Biochemist: The target is single-stranded DNA-binding protein from Campylobacterales: MFNKVILLGNLTRDIELKNAGGLMIGAAGIAVTRKFSGANGEKREETCFIDITFFGRQAEIANQYLNKGSKVLVEGRLKFDQWQDQNGNNRSKHSVVVESMEMLGNQNEPRNPQQAQTNRQNRPKQNIDVDMDDQEIPF

The starting minibinder is: SSFFAQMKGMFNEIKDYLTDEQMKMFLGVMSFVQEMEREGDGSEYLMRMLHDMLYEFKEEILRRARNQ

Here is the predicted structure of the unmutated complex.
Amino acid sequence: MFNKVILLGNLTRDIELKNAGGLMIGAAGIAVTRKFSGANGEKREETCFIDITFFGRQAEIANQYLNKGSKVLVEGRLKFDQWQDQNGNNRSKHSVVVESMEMLGNQNEPRNPQQAQTNRQNRPKQNIDVDMDDQEIPF
Amino acid sequence: SSFFAQMKGMFNEIKDYLTDEQMKMFLGVMSFVQEMEREGDGSEYLMRMLHDMLYEFKEEILRRARNQ
């Protein structure tokens, strides 16, 4: 059996970080926009929204470097949850559990505004690549 | 049974295979969930997420132990 999700998009909110007994958990959402041509050549857009969850060191790094609107590539697995809320209503949610992440764009925001040379043409090839081993869980 | 009880069962399946760091993390998450259940303010969603992650971790530990 196989379950893999690959998303390139923008964070919909800042990372919410929690400490669960020494395990860090980072929650956010991602917006992925698809642009295409309709049957008559007209330009169309679709935007998908889905929650994403980071664990362990990835959660710490995501919280340190990402903000609402940050462009990110995530790879992970689709997770489906069901529960009953306090009103007795059945609830369900799909989310992505992040297994690896790559930050796209300027990950080194200037600490000194006068050093804010735009390195956009010479963007460092050292993107922060937080890649967990396939066989390693974040704790 | 409770999330804590289920996690305790998982721990007992794998405790002999864990490193000290893995054991500390597993027990830390168990204690966190126990407190959430005790207070009754717990997000069932958060506890289920943690349970499912510990389950995946347990399965990976057992898979590695079988492949030795």

Structural biologist: Nothing here is measured in a lab; structures and outcomes alike are computed predictions.

Biochemist: Before I order M25W with F57I, does the pair hurt binding?

Structural biologist: Yes, predicted binding suffers. Binder Met25 originally rests against target Gly22, Leu23 and Phe139, and binder Phe57 against target Ile137 and Phe139. The variant cannot be placed reliably, so its contacts are unknown, though tryptophan may be too bulky beside those loops. The start remains the working design.

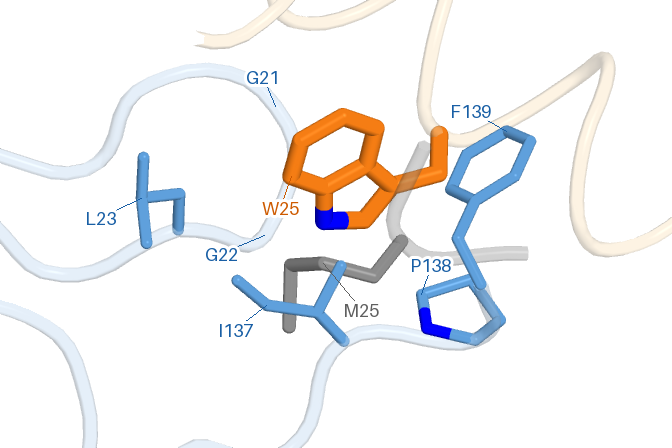
M25W near target Gly22, Leu23 and Phe139, with the old side chain gray, the new one orange and target residues blue. The close-ups each come from a single predicted structure, whose polar contacts are dashed; the text follows the consensus of the predictions, so the two can differ.

Biochemist: Is F32V with R48S likely to strengthen binding?

Structural biologist: Yes, a large gain is predicted. Binder Val32 keeps phenylalanine's contact with target Ala20, while Ser48 hydrogen-bonds to target Asp81, which arginine only grazed. The binder shifts, bringing its Met36 against target Lys18 and its Phe3 against target Trp83. Smaller side chains may let it settle better, though neither edit can be credited alone. Both enter the working design.

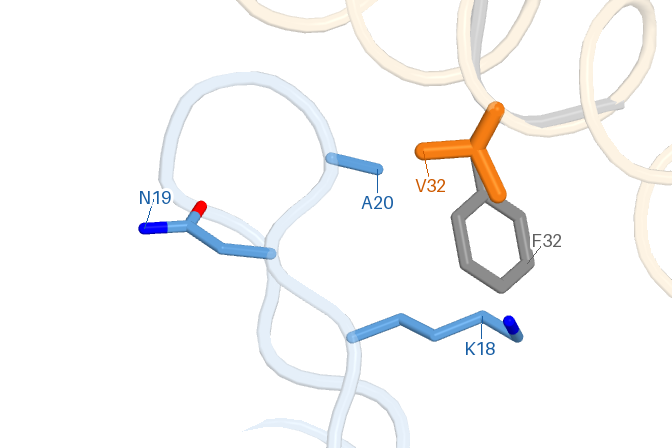
F32V beside target Lys18, Asn19 and Ala20, with the old binder laid onto the new pose.

Biochemist: Does the variant with V29K and M36I hold the target more tightly?

Structural biologist: Seemingly not; its predicted grip loosens sharply, so neither edit stays. Binder Val29 sits against target Ala20 and Phe139, and binder Met36 against target Lys18. No dependable arrangement emerges afterward. Burying lysine's charge among nonpolar groups is one plausible cost.

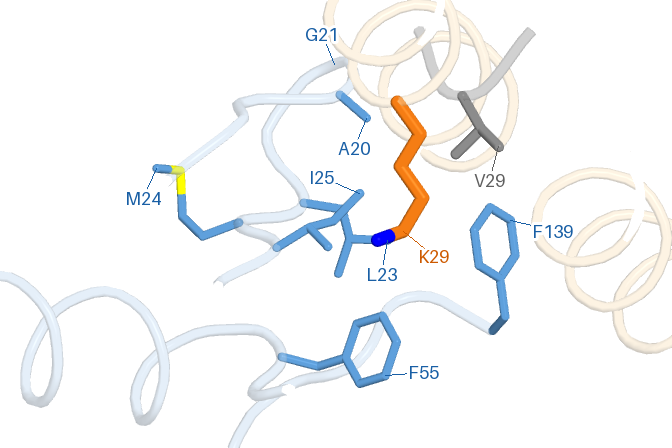
V29K near target Ala20, Leu23 and Phe139, with the variant laid onto the earlier pose.

Biochemist: Should we consider S43K with E60R a downgrade from the working design?

Structural biologist: No, a predicted upgrade, and both carry forward. Neither old residue has a steady contact. Binder Lys43 now forms a salt bridge with target Glu16, while binder Arg60 just brushes target Phe139. Binder Asp41 also no longer sits near that glutamate, so better charge matching may explain the gain.

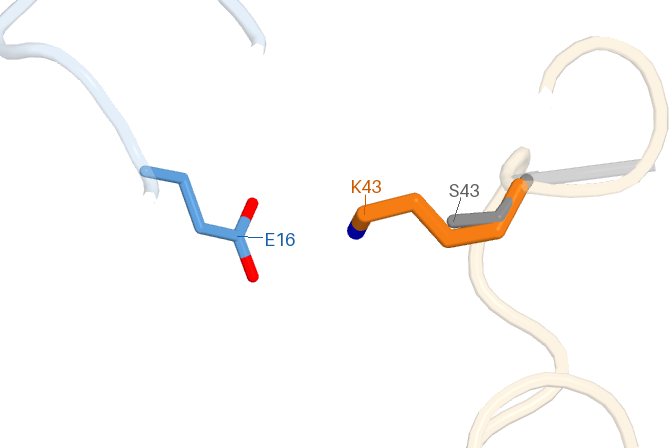
S43K beside target Glu16.

Biochemist: Before M25I and E44V go on the order sheet, do they hurt binding?

Structural biologist: No, they are predicted to help, and both join the working design. Binder Ile25 keeps methionine's contacts with target Leu23, Pro138 and Phe139, dropping Gly22. Binder Val44 lies against target Trp83, as glutamate did. The partners hardly change, but a nonpolar side chain may suit that aromatic ring better than a charged one.

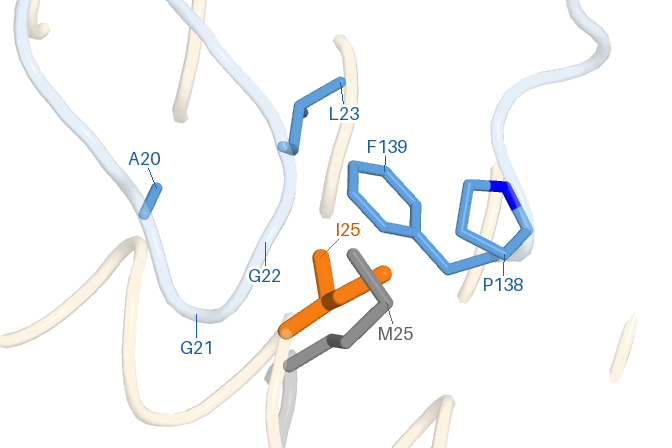
M25I among target Leu23, Pro138 and Phe139.

Biochemist: Is F3L with L50A likely to improve binding?

Structural biologist: No, it is predicted to weaken it, and we keep neither edit. Binder position 3 has no steady contact before or after. Binder Leu50 reaches Ile25 and Phe55 on the target's strands; alanine falls short. The binder shifts, and its Asp52 loses a salt bridge to target Lys79. Lost hydrophobic packing seems the likelier cause.

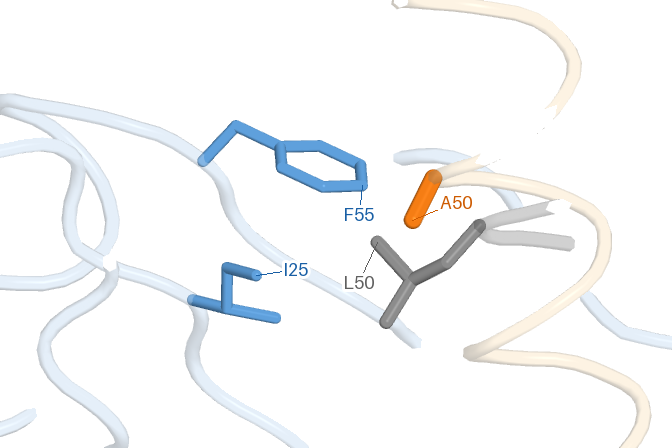
L50A beside target Ile25 and Phe55.

Biochemist: Does E21L with E39Y give a tighter hold?

Structural biologist: Seemingly not; the modelled hold is far looser, so both are dropped. Binder Glu21 only skims target Pro138, while binder Glu39 pairs with target Lys18 despite lying near target Glu16. Both charges disappear, but without a trustworthy placement for the variant, the contacts cannot explain so large a loss.

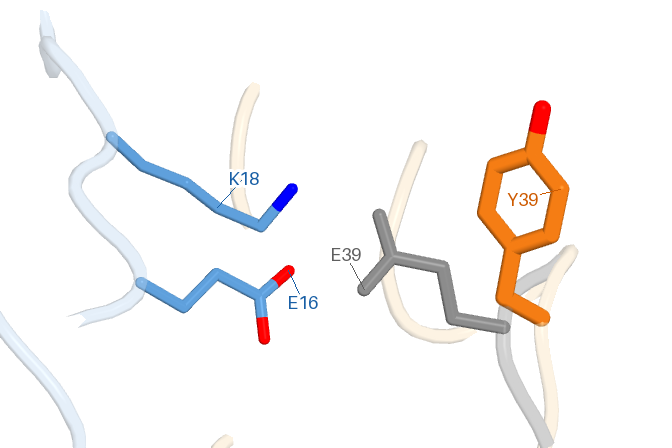
E39Y near target Glu16 and Lys18, with the variant laid onto the earlier pose.

Biochemist: Would L50Y with F57Y count as a downgrade?

Structural biologist: Yes, a large predicted downgrade, so neither stays. Binder Tyr50 retains target Ile25, trades Phe55 for Ala20 and Leu23, and hydrogen-bonds to the latter's backbone. Binder Tyr57 still meets target Phe139. Elsewhere, binder Val32 and Glu35 lose target Lys18. The larger, more polar residue may fit leucine's site poorly, despite its new hydrogen bond.

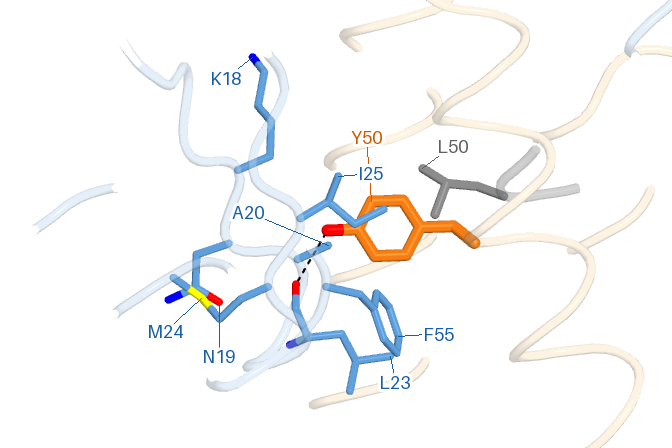
L50Y among target Ala20, Leu23, Ile25 and Phe55.

Biochemist: Before I order I25Q with L46F, does binding suffer?

Structural biologist: Yes, severely in the prediction, and we keep neither. Binder Ile25 nestles against target Leu23, Pro138 and Phe139, and binder Leu46 against target Thr53. Where the variant sits is uncertain. Glutamine may leave a polar amide unsatisfied in a greasy patch, or phenylalanine may crowd the strand.

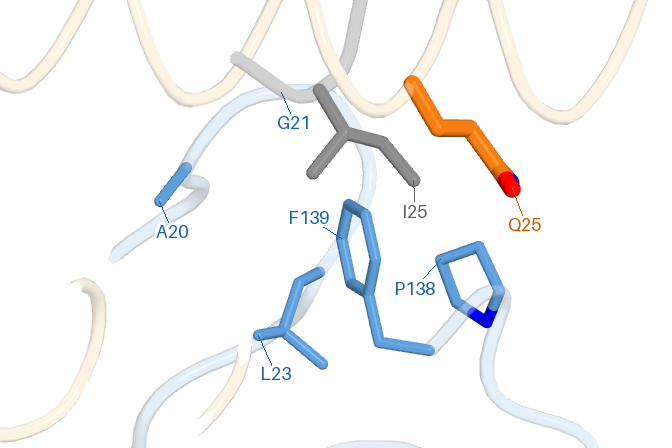
I25Q near target Leu23, Pro138 and Phe139.

Biochemist: Are V32L and S48K likely to strengthen binding?

Structural biologist: No, weaker binding is expected, so the working design stands. Binder Leu32 touches target Lys18 and Ala20, as valine does, but binder Glu35 and Glu39 lose their salt bridges to that lysine. Binder Lys48 meets target Asp81 without serine's hydrogen bond. Both sites may prefer small residues, though the pairing hides which matters.

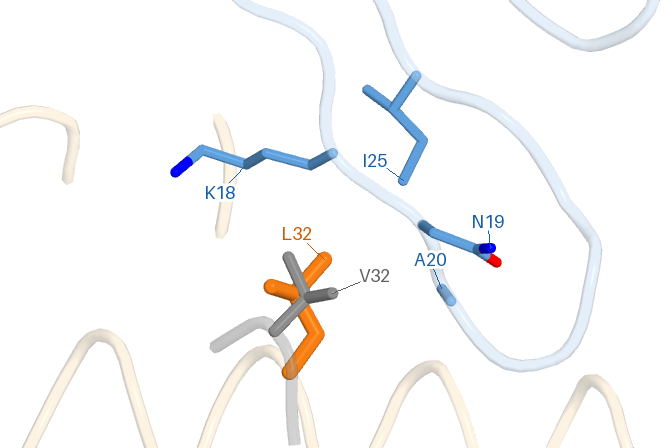
V32L beside target Lys18 and Ala20.

Biochemist: Does the variant with E35Q and M36E grip more tightly?

Structural biologist: Seemingly not; its computed grip is much weaker, and both are set aside. Binder Glu36 forms a salt bridge with target Lys18 in place of methionine's packing. However, the binder shifts, and its Gln35, Val32 and Glu39 all lose that lysine. One new charge pair apparently cannot make up for the rearrangement.

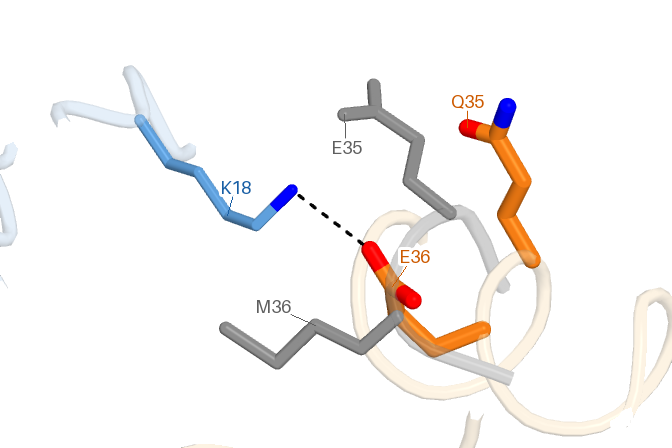
M36E and E35Q beside target Lys18.

Biochemist: Should E39W with M49F be considered a step down?

Structural biologist: Yes, a large predicted step down, so neither carries forward. Binder Trp39 loses glutamate's bridge to target Lys18. Binder Met49 spans target Thr53, Phe55, Lys79 and Val97; phenylalanine misses Thr53, and binder Met53 loses target Phe55. Flexible methionine may follow this strand surface better than a rigid ring.

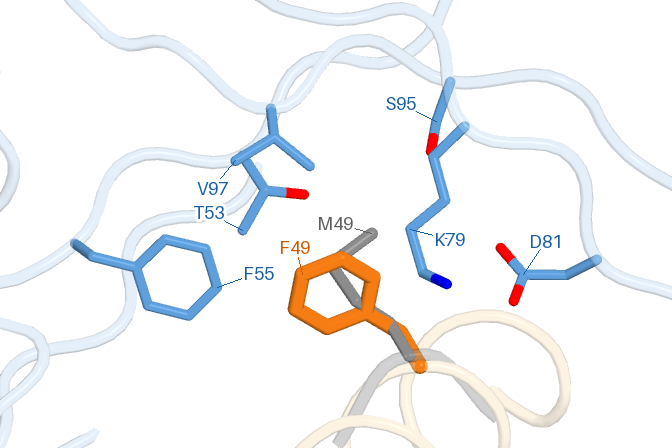
M49F among target Thr53, Phe55, Lys79 and Val97.

Biochemist: Before I add K24E with S48R to the order, does it hurt binding?

Structural biologist: Yes, predicted binding suffers, and neither is kept. Binder Lys24 rests on target Gly21, which glutamate hardly reaches. Binder Arg48 swaps serine's hydrogen bond to target Asp81 for a salt bridge and bonds to the target's Gln82 backbone. Yet binder Tyr45 loses target Trp83, so the long side chain may disturb neighboring packing.

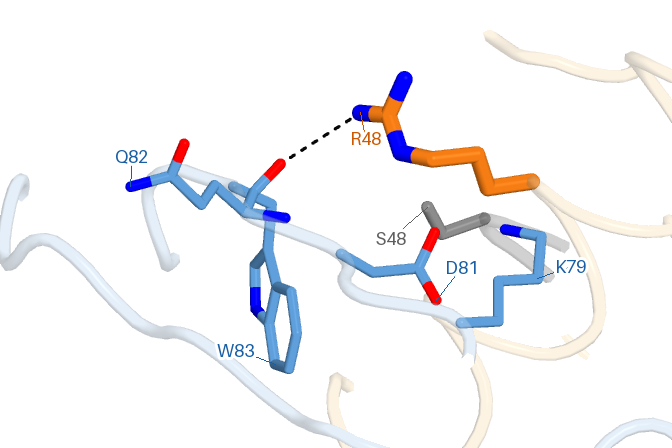
S48R near target Asp81, Gln82 and Trp83.

Biochemist: Is V29S with E39R likely to bind more strongly?

Structural biologist: No, far weaker binding is predicted, so both are dropped. Binder Ser29 loses valine's contact with target Phe139 and only grazes Ala20. Binder Arg39 has no steady partner, and target Lys18 loses binder Val32, Glu35 and Met36 too. As with lysine at position 29, a polar replacement may undermine a hydrophobic anchor.

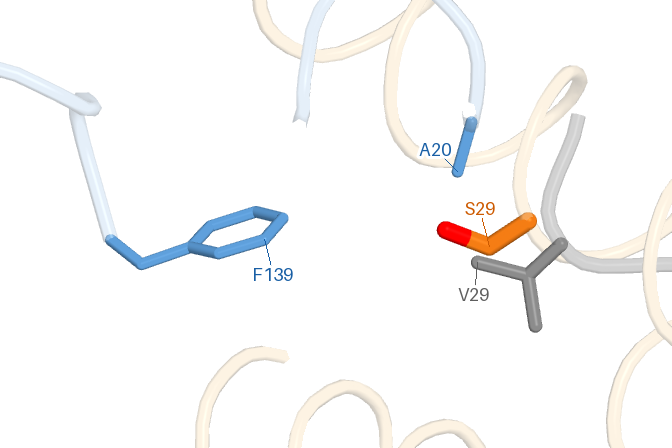
V29S beside target Ala20 and Phe139.

Biochemist: Does K24N with F57E hold on more tightly?

Structural biologist: Seemingly not; its predicted grip stays similar, and the working design is unchanged. Binder Asn24 only skims target Gly21, where lysine rested, and binder Glu57 gives up the ring's contact with target Phe139. Binder Asp41 gains a hydrogen bond to target Trp83, which may compensate, or the lost contacts may simply matter little.

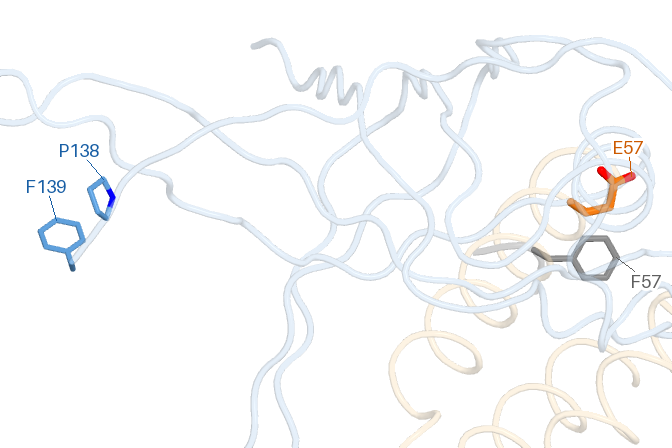
F57E near target Pro138 and Phe139.

Biochemist: Is G28I with F57W a downgrade from the working design?

Structural biologist: Yes, a steep predicted downgrade, and neither stays. Binder Gly28 lies just at the edge of target Ala20 and Gly21, and binder Phe57 meets target Phe139. The variant finds no convincing placement. Isoleucine may obstruct the close approach glycine allows, although tryptophan's bulk could also contribute.

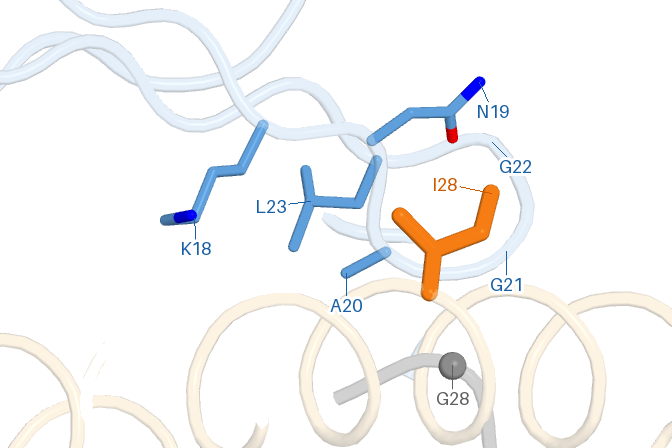
G28I near target Ala20 and Gly21, with the variant laid onto the earlier pose.

Biochemist: Before I order E21D with E39R, does that pair hurt binding?

Structural biologist: No, it is predicted to be essentially neutral, so the working design stands. Binder Asp21 loses a faint touch on target Pro138, and binder positions 32, 35 and 39 lose target Lys18, while binder Lys43 gains target Ala27. Since E39R is tolerated here, V29S looks the likelier culprit in their earlier pairing.

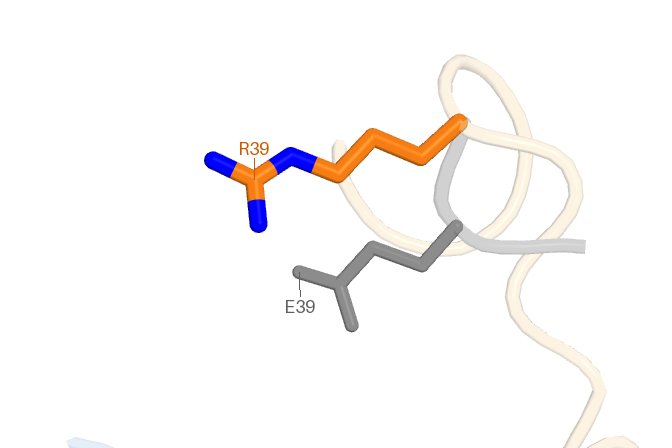
E39R with the old binder laid onto the new pose and no target residue close enough to draw.

Biochemist: Which design comes out best overall?

Structural biologist: The one carrying F32V, R48S, S43K, E60R, M25I and E44V. It ranks far above the start, and its predicted interface is confident. Its sequence is: SSFFAQMKGMFNEIKDYLTDEQMKIFLGVMSVVQEMEREGDGKVYLMSMLHDMLYEFKERILRRARNQ

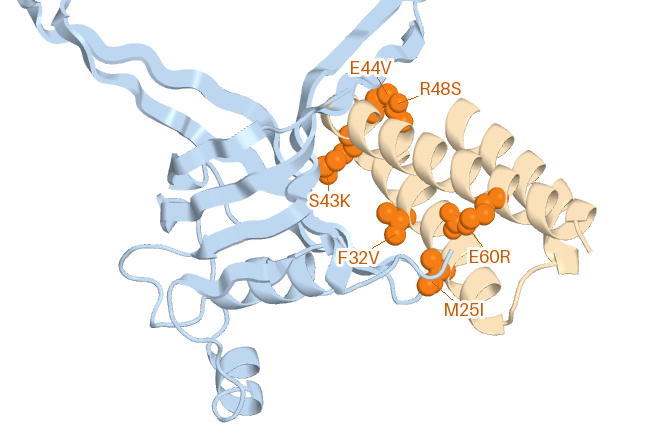
The whole final complex, with the target pale blue, the binder pale orange and side chains that differ from the start as orange spheres.

Biochemist: What does this target want from a binder?

Structural biologist: The predictions favor a closely fitted hydrophobic face on the binder's second and third helices. Binder Ile25, Val29 and Val32 supply compact, branched side chains for target Ala20, Leu23, Pro138 and Phe139. Binder Leu46, Met49, Leu50 and Met53 cover the strands around target Ile25, Thr53 and Phe55, while binder Val44 and Tyr45 meet target Trp83.

Around that face, they favor a small hydrogen-bonding residue at binder position 48 for target Asp81, a positive charge at 43 for target Glu16, and methionine at 36 against target Lys18. The salt bridges from binder Glu35 and Glu39 seem more negotiable, as does the ring of binder Phe57, since each disappears in a variant that ranks about the same.

They argue against polar residues at binder positions 25 and 29, extra bulk at 28, 32 and 48, aromatic rings at 46, 49 and 50, and trimming 50 to alanine. Every variant changes two residues, so each preference remains an inference.